# Shaping an antibody against a DUF6794 protein

Our target was the DUF6794 domain-containing protein from Candidatus Accumulibacter: MKQKQWPATIDEAVGVVIATLSEEDKATISAMAESELIGLHMGLGAWIRNNLGLWSGNRSLLESTGAPNADDASMVIVEAVWERLREMVPKVH

We started from this antibody Fv, with its heavy chain (HC) and light chain (LC) each numbered sequentially: VH: EVQLVESGGGLVQPGGSLRLSCAASGFTFSDSYMNWVRQAPGKGLEWVSWINLDGSDIYYADSVKGRFTISRDNAKNSLSLQMNSLRDEDTAVYYCARTPQGNPLGWIDVWGQGTTVTVSS VL: DIQMTQSPSSVSASVGDRVTITCRASQGIGALLAWYQQKPGKAPKFLIYAASTLVSGVPSRFSGSGSGTDFTLTISSLQPEDFATYYCLQYGSRSMTFGGGTKVEIK

Folding the sequences together gives this model.
């Protein structure tokens, strides 16, 4: 799959996910509390599982997350996306 | 024009089975998550089930787990709901509903007009 | 499952009135809430997503607000075509849950 090769690491996956998010989606996700992130399991989590090959043989990414399955792996990536987006939010001084 | 058209509703006795279908057109069906939502007569909306792009990831409301099976055939642009062990409380209009992949946050943006299931003793 | 408590169950109002409808989630859902309008015999119509983002083509008299557990739909000046039932939908969990609905009736 030359043109649509999947990311192999969490950092690569985070980059791919952020590139697909609208500015509205980024704002919504970055404003969430950590305890609320499980709510993305059917939305962003499902997108990650399906589009980044977690069901389809992307063992490198799965292993990179340290998770035992695609469900848990996608949530590791969701949390990493959330953390990255919070770092990108301008701080008011 | 994006359209979802449900079919297969009808009258069935408690304990019976019925299969609903939803024909999709006007968009790339395989790029959308799909839902079933129902509405009992005079009542509110109740989410029933969700299926991802290829059917590898499926969720059900607790009220239908073990009795209902959602499936999709992307080659035929169709969504299905197999309903077994039907009960009086399953009487409702059943809507096929789309969640677009392009937004990873998961709302429903397009609805069919519904098909009516009546479960009567 | 997250429970959604929607209130009021109905409201009688006149054209031009300001109408406010609320939904409360049993636990925090961030801003992962949508609003729908439904007229009798018709499928629901999508109005608002992400708690406050207006769907393209929806009149600007509709607005949404809130995050966490408390959410509001406001119609700033009710029009004849706005008499309908309104539902919130939470999509911030492993399931989806609609509120019980609010019927907006002509006084």
């Amino acid at each position: 799959m030359k043109q649509k090769q999947w990311p192999a690491t969490i950092d690569e996956a985070v980059g791919v996910v952020i590139a697909t998010l609208s500015e509205e989606d980024k704002a919504t996700i970055s404003a969430m509390a950590e305890s609320e992130l499980i709510g993305l399991h059917m939305g962003l989590g499902a997108w990650i599982r399906n589009n980044l090959g977690l069901w389809s043989g992307n063992r490198s990414l799965l292993e990179s997350t340290g998770a035992p399955n695609a469900d848990d792996a996608s949530m590791v990536i969701v949390e990493a996306v959330w953390e990255r987006l919070r770092e990108m939010v301008p701080k008011v001084h | 024009e994006v359209q979802l058209v449900e079919s297969g509703g009808g009258l069935v006795q408690p304990g019976g089975s019925l299969r609903l279908s939803c024909a999709a057109s006007g968009f790339t069906f395989s790029d959308s998550y799909m839902n079933w939502v129902r509405q009992a007569p005079g009542k509110g909306l109740e989410w029933v089930s969700w299926i991802n792009l290829d059917g590898s990831d499926i969720y059900y409301a607790d009220s239908v787990k073990g009795r209902f099976t959602i499936s999709r055939d992307n080659a035929k642009n169709s969504l299905s709901l197999q309903m077994n062990s039907l009960r009086d409380e399953d009487t409702a209009v059943y809507y096929c509903a789309r969640t677009p992949q392009g937004n990873p946050l998961g709302w429903i943006d397009v609805w069919g007009q519904g098909t009516t299931v009546t479960v009567s003793s | 499952d997250i429970q959604m408590t929607q209130s009021p169950s109905s409201v009688s109002a006149s054209v031009g009135d300001r109408v406010t409808i609320t939904c409360r989630a049993s636990q925090g859902i961030g801003a992962l809430l949508a609003w729908y309008q439904q007229k009798p015999g018709k499928a629901p119509k999508f109005l608002i997503y992400a708690a406050s983002t207006l769907v393209s083509g929806v009149p600007s008299r509709f607005s949404g607000s809130g995050s966490g557990t408390d959410f509001t739909l406001t119609i700033s000046s009710l029009q004849p075509e706005d008499f309908a039932t309104y539902y919130c939908l939470q999509y911030g969990s492993r399931s989806m849950t609609f509120g019980g609905g609010t019927k907006v009736e002509i006084k």

Every structure and every verdict on binding here came from computation, not experiment.

## The light-chain loops and HC Tyr59

The first mutant had glutamine in place of LC Gly92, and it came out behind the starting design in the prediction. This CDR-L3 glycine had only grazed the target's Gly39, and with glutamine the complex could not be modelled reliably. Perhaps there was little room for a side chain. The starting antibody remained our working design.

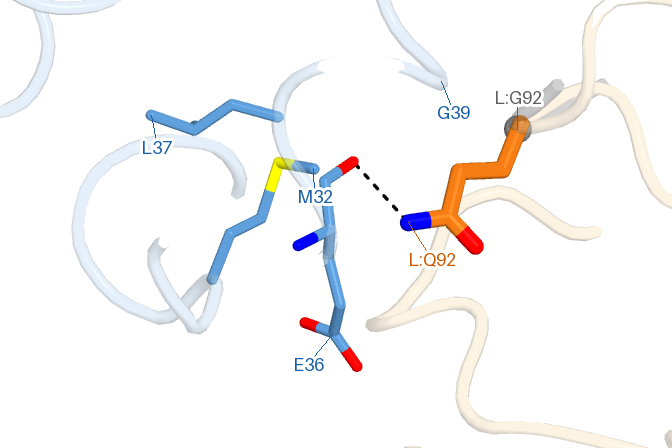
Glutamine (orange) in place of LC Gly92 (gray), with target Met32, Glu36, Leu37 and Gly39 (blue). Each close-up shows one of several predicted models, with close polar atoms joined by dashes; the text goes by what most predictions agree on, which may be fewer bonds.

Next came leucine in place of HC Tyr59 and tyrosine in place of LC Gly30, a pair that underperformed in silico. HC Tyr59 had hydrogen-bonded to target His41 and rested against His41 and Met42, while the LC Gly30 backbone had bonded to target Glu36. Leucine lacks tyrosine's hydroxyl and ring, but with two mutations and no dependable structure, we could not assign the blame.

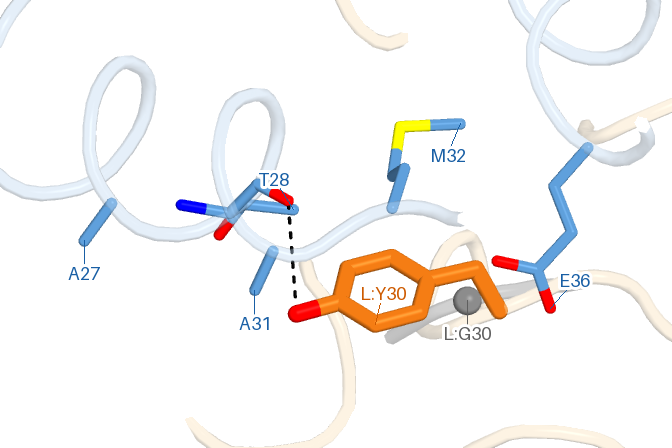
Tyrosine in place of LC Gly30, with target Thr28, Met32 and Glu36.

Glutamine in place of LC Gly28, again with tyrosine in place of LC Gly30, was computed to be unfavorable. Both CDR-L1 glycines had faced target Glu36, the first only brushing it. The mutant's placement was uncertain, and the shared tyrosine remained only a suspect.

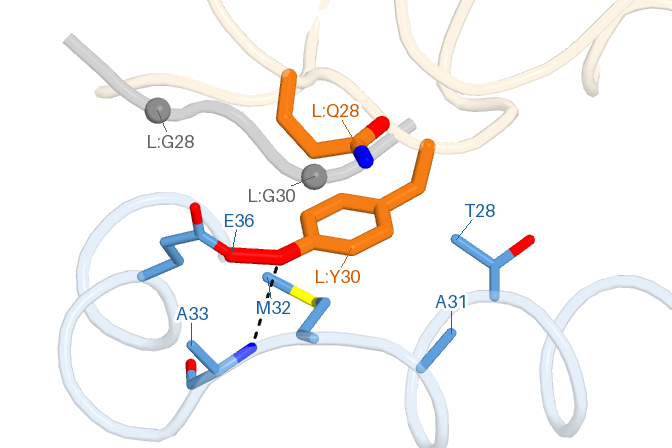
Glutamine in place of LC Gly28 and tyrosine in place of LC Gly30, with target Met32 and Glu36.

What about arginine in place of LC Gly30, on its own? It was predicted to be deleterious, and no convincing binding mode emerged. The glycine's backbone bond to target Glu36 may have required a close approach, or a loop shape, that large side chains disturbed.

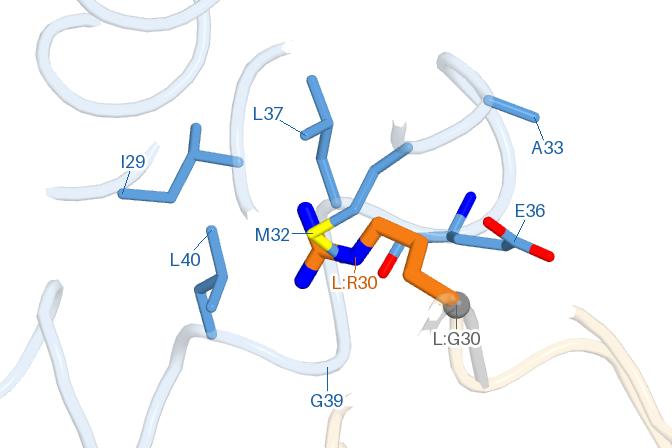
Arginine in place of LC Gly30, overlaid on the earlier design's pose, with target Met32, Glu36 and Leu40.

## The heavy-chain loops and their light-chain partners

We then had leucine in place of HC Pro104, in CDR-H3, and this mutant came out far ahead in the prediction. Proline had lain against target Leu44 and shared a backbone hydrogen bond with it. Leucine kept that bond and reached the target's Thr20, Leu21 and Trp47. Its branched side chain probably covered a largely hydrophobic patch beyond the reach of proline's compact ring. This became the working design.

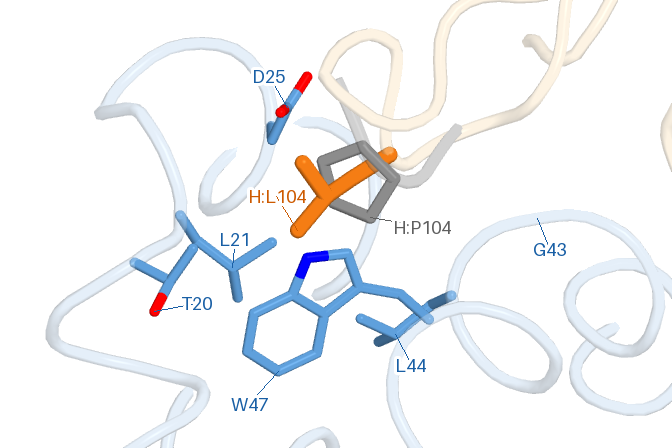
Leucine in place of HC Pro104, with target Thr20, Leu21, Leu44 and Trp47.

On that background, asparagine in place of HC Asp57 and serine in place of LC Gly28 underperformed badly in silico. In CDR-H2, the salt bridge to target Arg49 became a hydrogen bond, and HC Leu105 lost its packing against target Asp25 and Ile29. New hydrogen bonds, from LC Ser28 to target Glu36 and HC Tyr59 to target Asp71, did not compensate. The lost charge was a plausible cause, though it was not isolated.

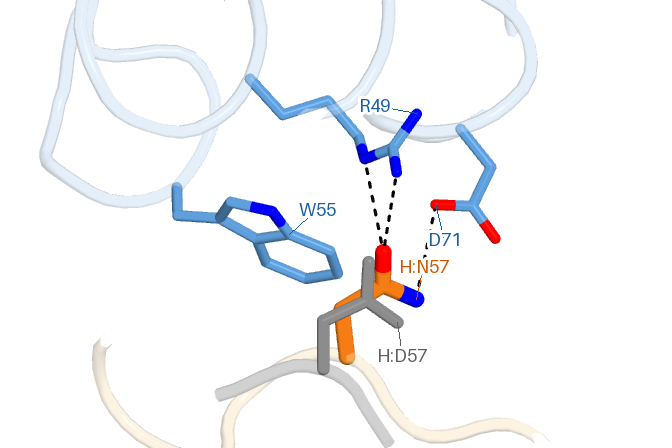
Asparagine in place of HC Asp57, with target Arg49, Trp55 and Asp71.

Threonine in place of HC Gln101, together with glutamate in place of LC Gly92, was computed to be strongly unfavorable. The glutamine had leaned on target Trp47 and hydrogen-bonded to target Asn51. Threonine might have been too short, or glutamate too crowded near target Gly39, but we had no trustworthy model to consult.

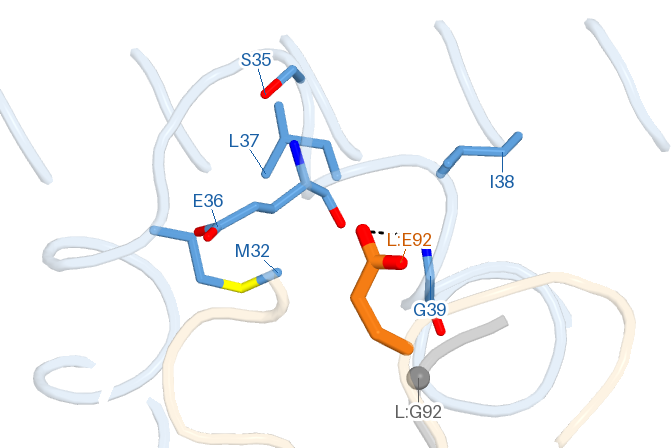
Glutamate in place of LC Gly92, with target Glu36, Ile38 and Gly39.

With arginine in place of HC Leu53 and methionine in place of HC Leu104, the next mutant fell far behind in the prediction. One leucine had touched target Asn50, and the other had covered the patch around target Trp47. The antibody could no longer be placed with confidence, and either the new charge or the more flexible methionine could have been responsible.

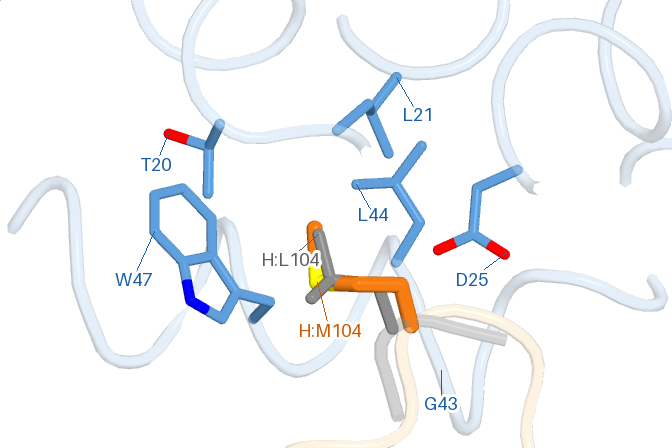
Methionine in place of HC Leu104, with target Thr20, Leu21, Leu44 and Trp47.

## CDR-L3 and CDR-H2

Asparagine in place of LC Arg94 was predicted to be strongly deleterious. Arginine had stretched along the target's Ile38 and His41, whereas asparagine merely skimmed its Met42. Elsewhere, HC Tyr33 lost contact with target Ala46, while HC Leu104 gained packing on target Leu44. Side-chain length seemed to matter here.

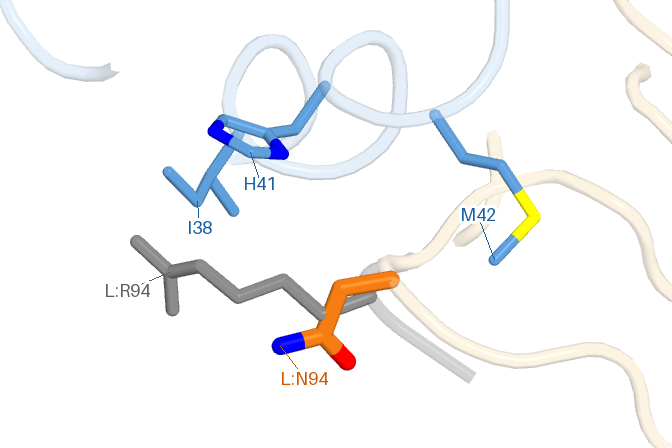
Asparagine in place of LC Arg94, with target Ile38, His41 and Met42.

Glutamate in place of HC Asp57, combined with lysine in place of LC Arg94, outperformed the working design in silico. Like aspartate, glutamate formed a salt bridge with target Arg49, touched target Trp55 and sat near the like charge of target Asp71. Lysine kept target His41 but let go of Ile38. Both charges were preserved, and the contacts did not explain the gain or say which mutation produced it. Both were carried forward.

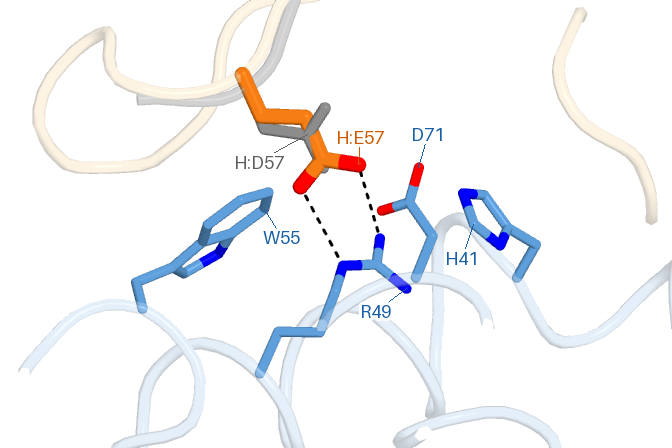
Glutamate in place of HC Asp57, with target His41, Arg49, Trp55 and Asp71.

Then came asparagine in place of LC Lys94, which was computed to be very unfavorable. Packing against target His41 dwindled to glancing contact with His41 and Met42. Two single mutations now suggested that this position needed reach, positive charge or both.

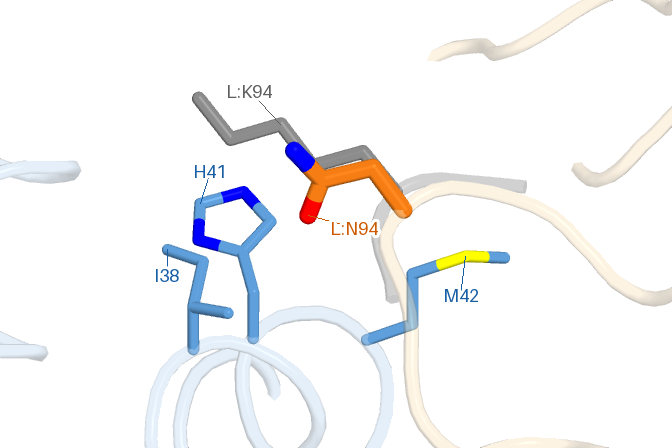
Asparagine in place of LC Lys94, with target Ile38, His41 and Met42.

Leucine in place of LC Gly92 came out far behind in the prediction. The glycine had sat just within reach of target Ile38 and Gly39, and the mutant gave no reliable complex. Polar and hydrophobic replacements had now each fared poorly alone, pointing toward size or backbone geometry.

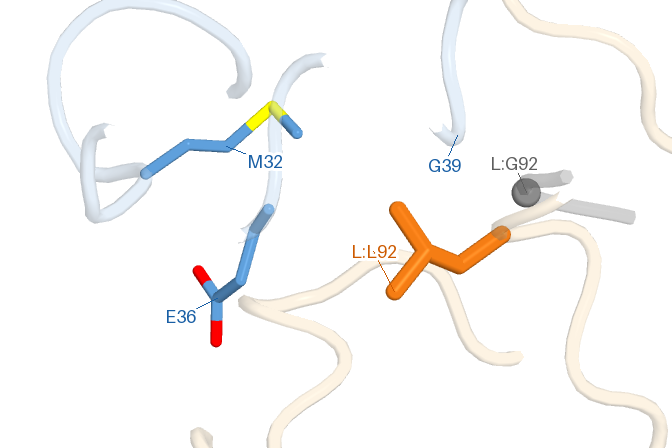
Leucine in place of LC Gly92, with target Met32, Glu36 and Gly39.

And lysine in place of LC Tyr91? That was predicted to be beneficial, and it joined the working design. Tyrosine and lysine alike made only marginal contact with target Gly39, so the contacts left this gain unexplained.

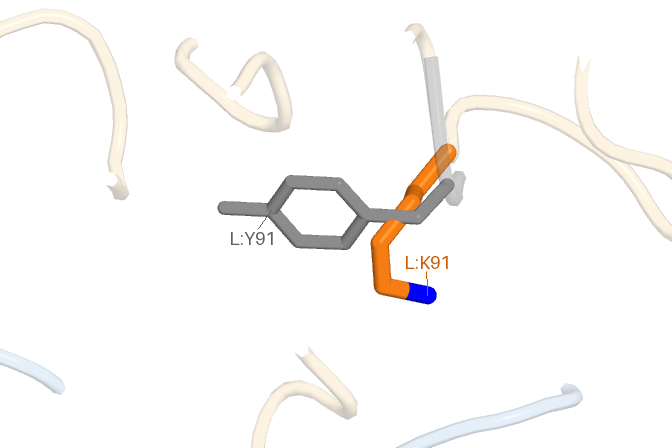
Lysine in place of LC Tyr91, with no target residue close enough to be drawn.

The following mutant, with tryptophan in place of HC Glu57 and leucine in place of LC Lys91, underperformed in silico. Tryptophan lay against target Trp55 and Asp71 but gave up the salt bridge to target Arg49, while leucine still hardly reached target Gly39. HC Asn52 gained contact with target Trp55, and LC Ser93 with target Ile38 and His41. Either lost charge may have outweighed these additions.

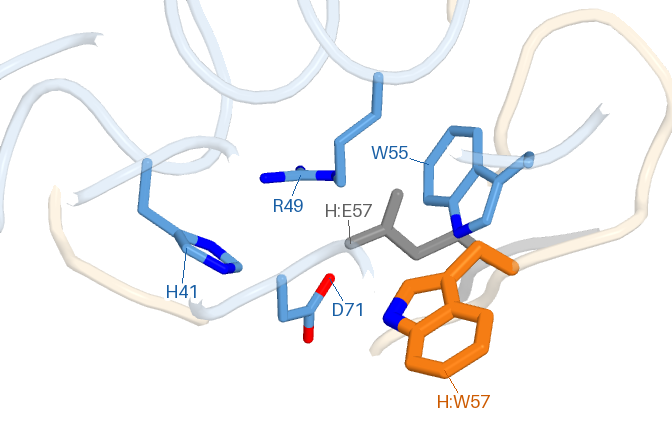
Tryptophan in place of HC Glu57, with target His41, Arg49, Trp55 and Asp71.

## CDR-H3 and the light-chain face

Tyrosine in place of HC Leu104, with valine in place of LC Gly28, was computed to be unfavorable. Tyrosine kept leucine's contacts and added packing on target Leu44, valine met target Glu36, and HC Gln101 settled against target Trp47. However, HC Leu105 slipped off target Asp25, and LC Leu32 off target Leu40. Extra bulk at either site may have displaced useful contacts.

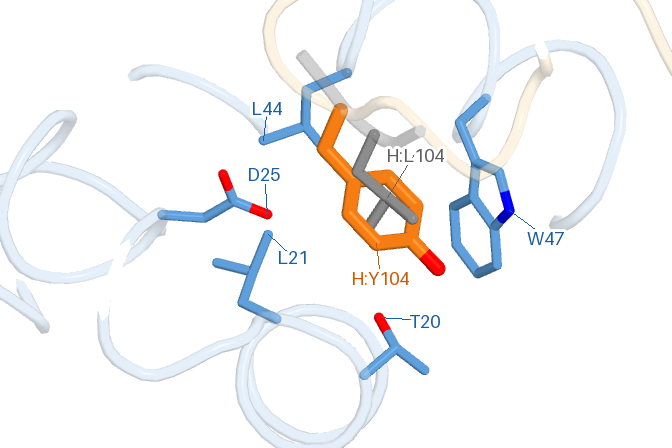
Tyrosine in place of HC Leu104, with target Thr20, Leu21, Asp25, Leu44 and Trp47.

Serine in place of LC Leu32 was predicted to be deleterious. This CDR-L1 leucine had covered the target's Met32, Gly39 and Leu40, of which serine only brushed Met32. New hydrogen bonds, from LC Lys91 to the backbone of target Gly39 and from the LC Ser93 backbone to target His41, apparently could not replace that hydrophobic cover.

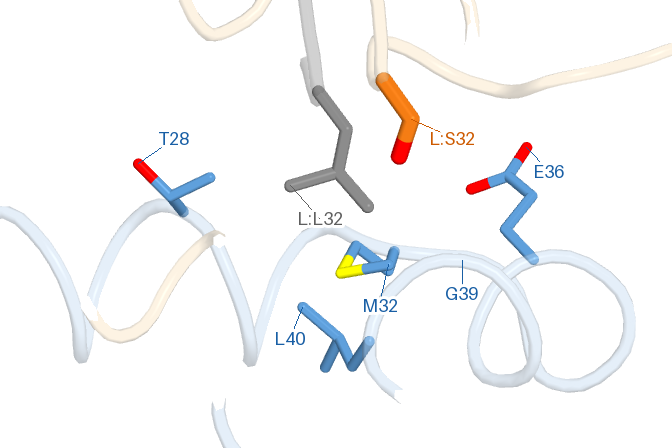
Serine in place of LC Leu32, with target Met32, Gly39 and Leu40.

Arginine in place of LC Ser93 was predicted to be neutral. Serine had lightly touched target Ile38, Gly39 and Met42. Arginine rested on target His41, bonded to it through its own backbone, and formed salt bridges with target Asp71 and Asp72. The cost of desolvating and ordering a long charged chain may have cancelled those gains, and serine stayed.

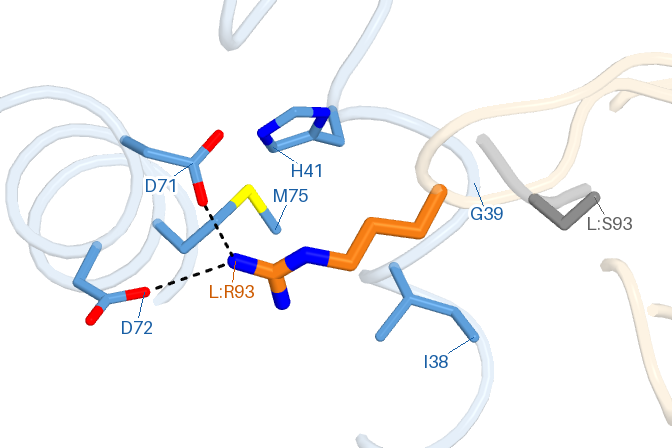
Arginine in place of LC Ser93, with target His41, Asp71 and Asp72.

## The whole interface

The best design carried leucine in place of HC Pro104, glutamate in place of HC Asp57, lysine in place of LC Arg94 and lysine in place of LC Tyr91. It came out far ahead of the start in the prediction, with a confidently modelled interface.

Its sequence was: VH: EVQLVESGGGLVQPGGSLRLSCAASGFTFSDSYMNWVRQAPGKGLEWVSWINLDGSEIYYADSVKGRFTISRDNAKNSLSLQMNSLRDEDTAVYYCARTPQGNLLGWIDVWGQGTTVTVSS VL: DIQMTQSPSSVSASVGDRVTITCRASQGIGALLAWYQQKPGKAPKFLIYAASTLVSGVPSRFSGSGSGTDFTLTISSLQPEDFATYYCLQKGSKSMTFGGGTKVEIK

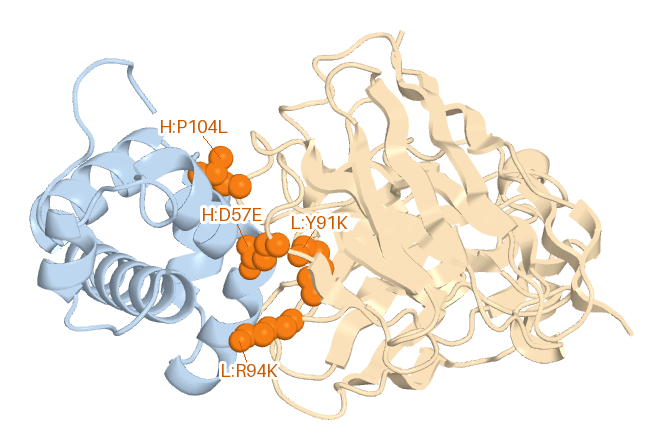
The final complex, with the target pale blue, the antibody pale orange and the mutated side chains as orange spheres.

So what did this target want? Most clearly, the predictions favored leucine at HC 104, against the target's Thr20, Leu21 and Trp47, with the backbone bond to target Leu44 intact. They also favored hydrophobic cover at LC 32, over target Met32 and Leu40. At LC 94 they preferred a long, positive side chain, and in the final model that lysine lay along target Ile38 and His41 and formed a salt bridge with target Asp71. An acid at HC 57 facing target Arg49 appeared useful, although it was never changed alone, and lysine at LC 91 helped for reasons that stayed unclear.

The predictions argued against replacing the glycines at LC 30 and LC 92 with bulky residues, and against short polar side chains at LC 32 or LC 94. Nor did they reward extra contacts that came at the expense of existing hydrophobic packing or the salt bridge to target Arg49.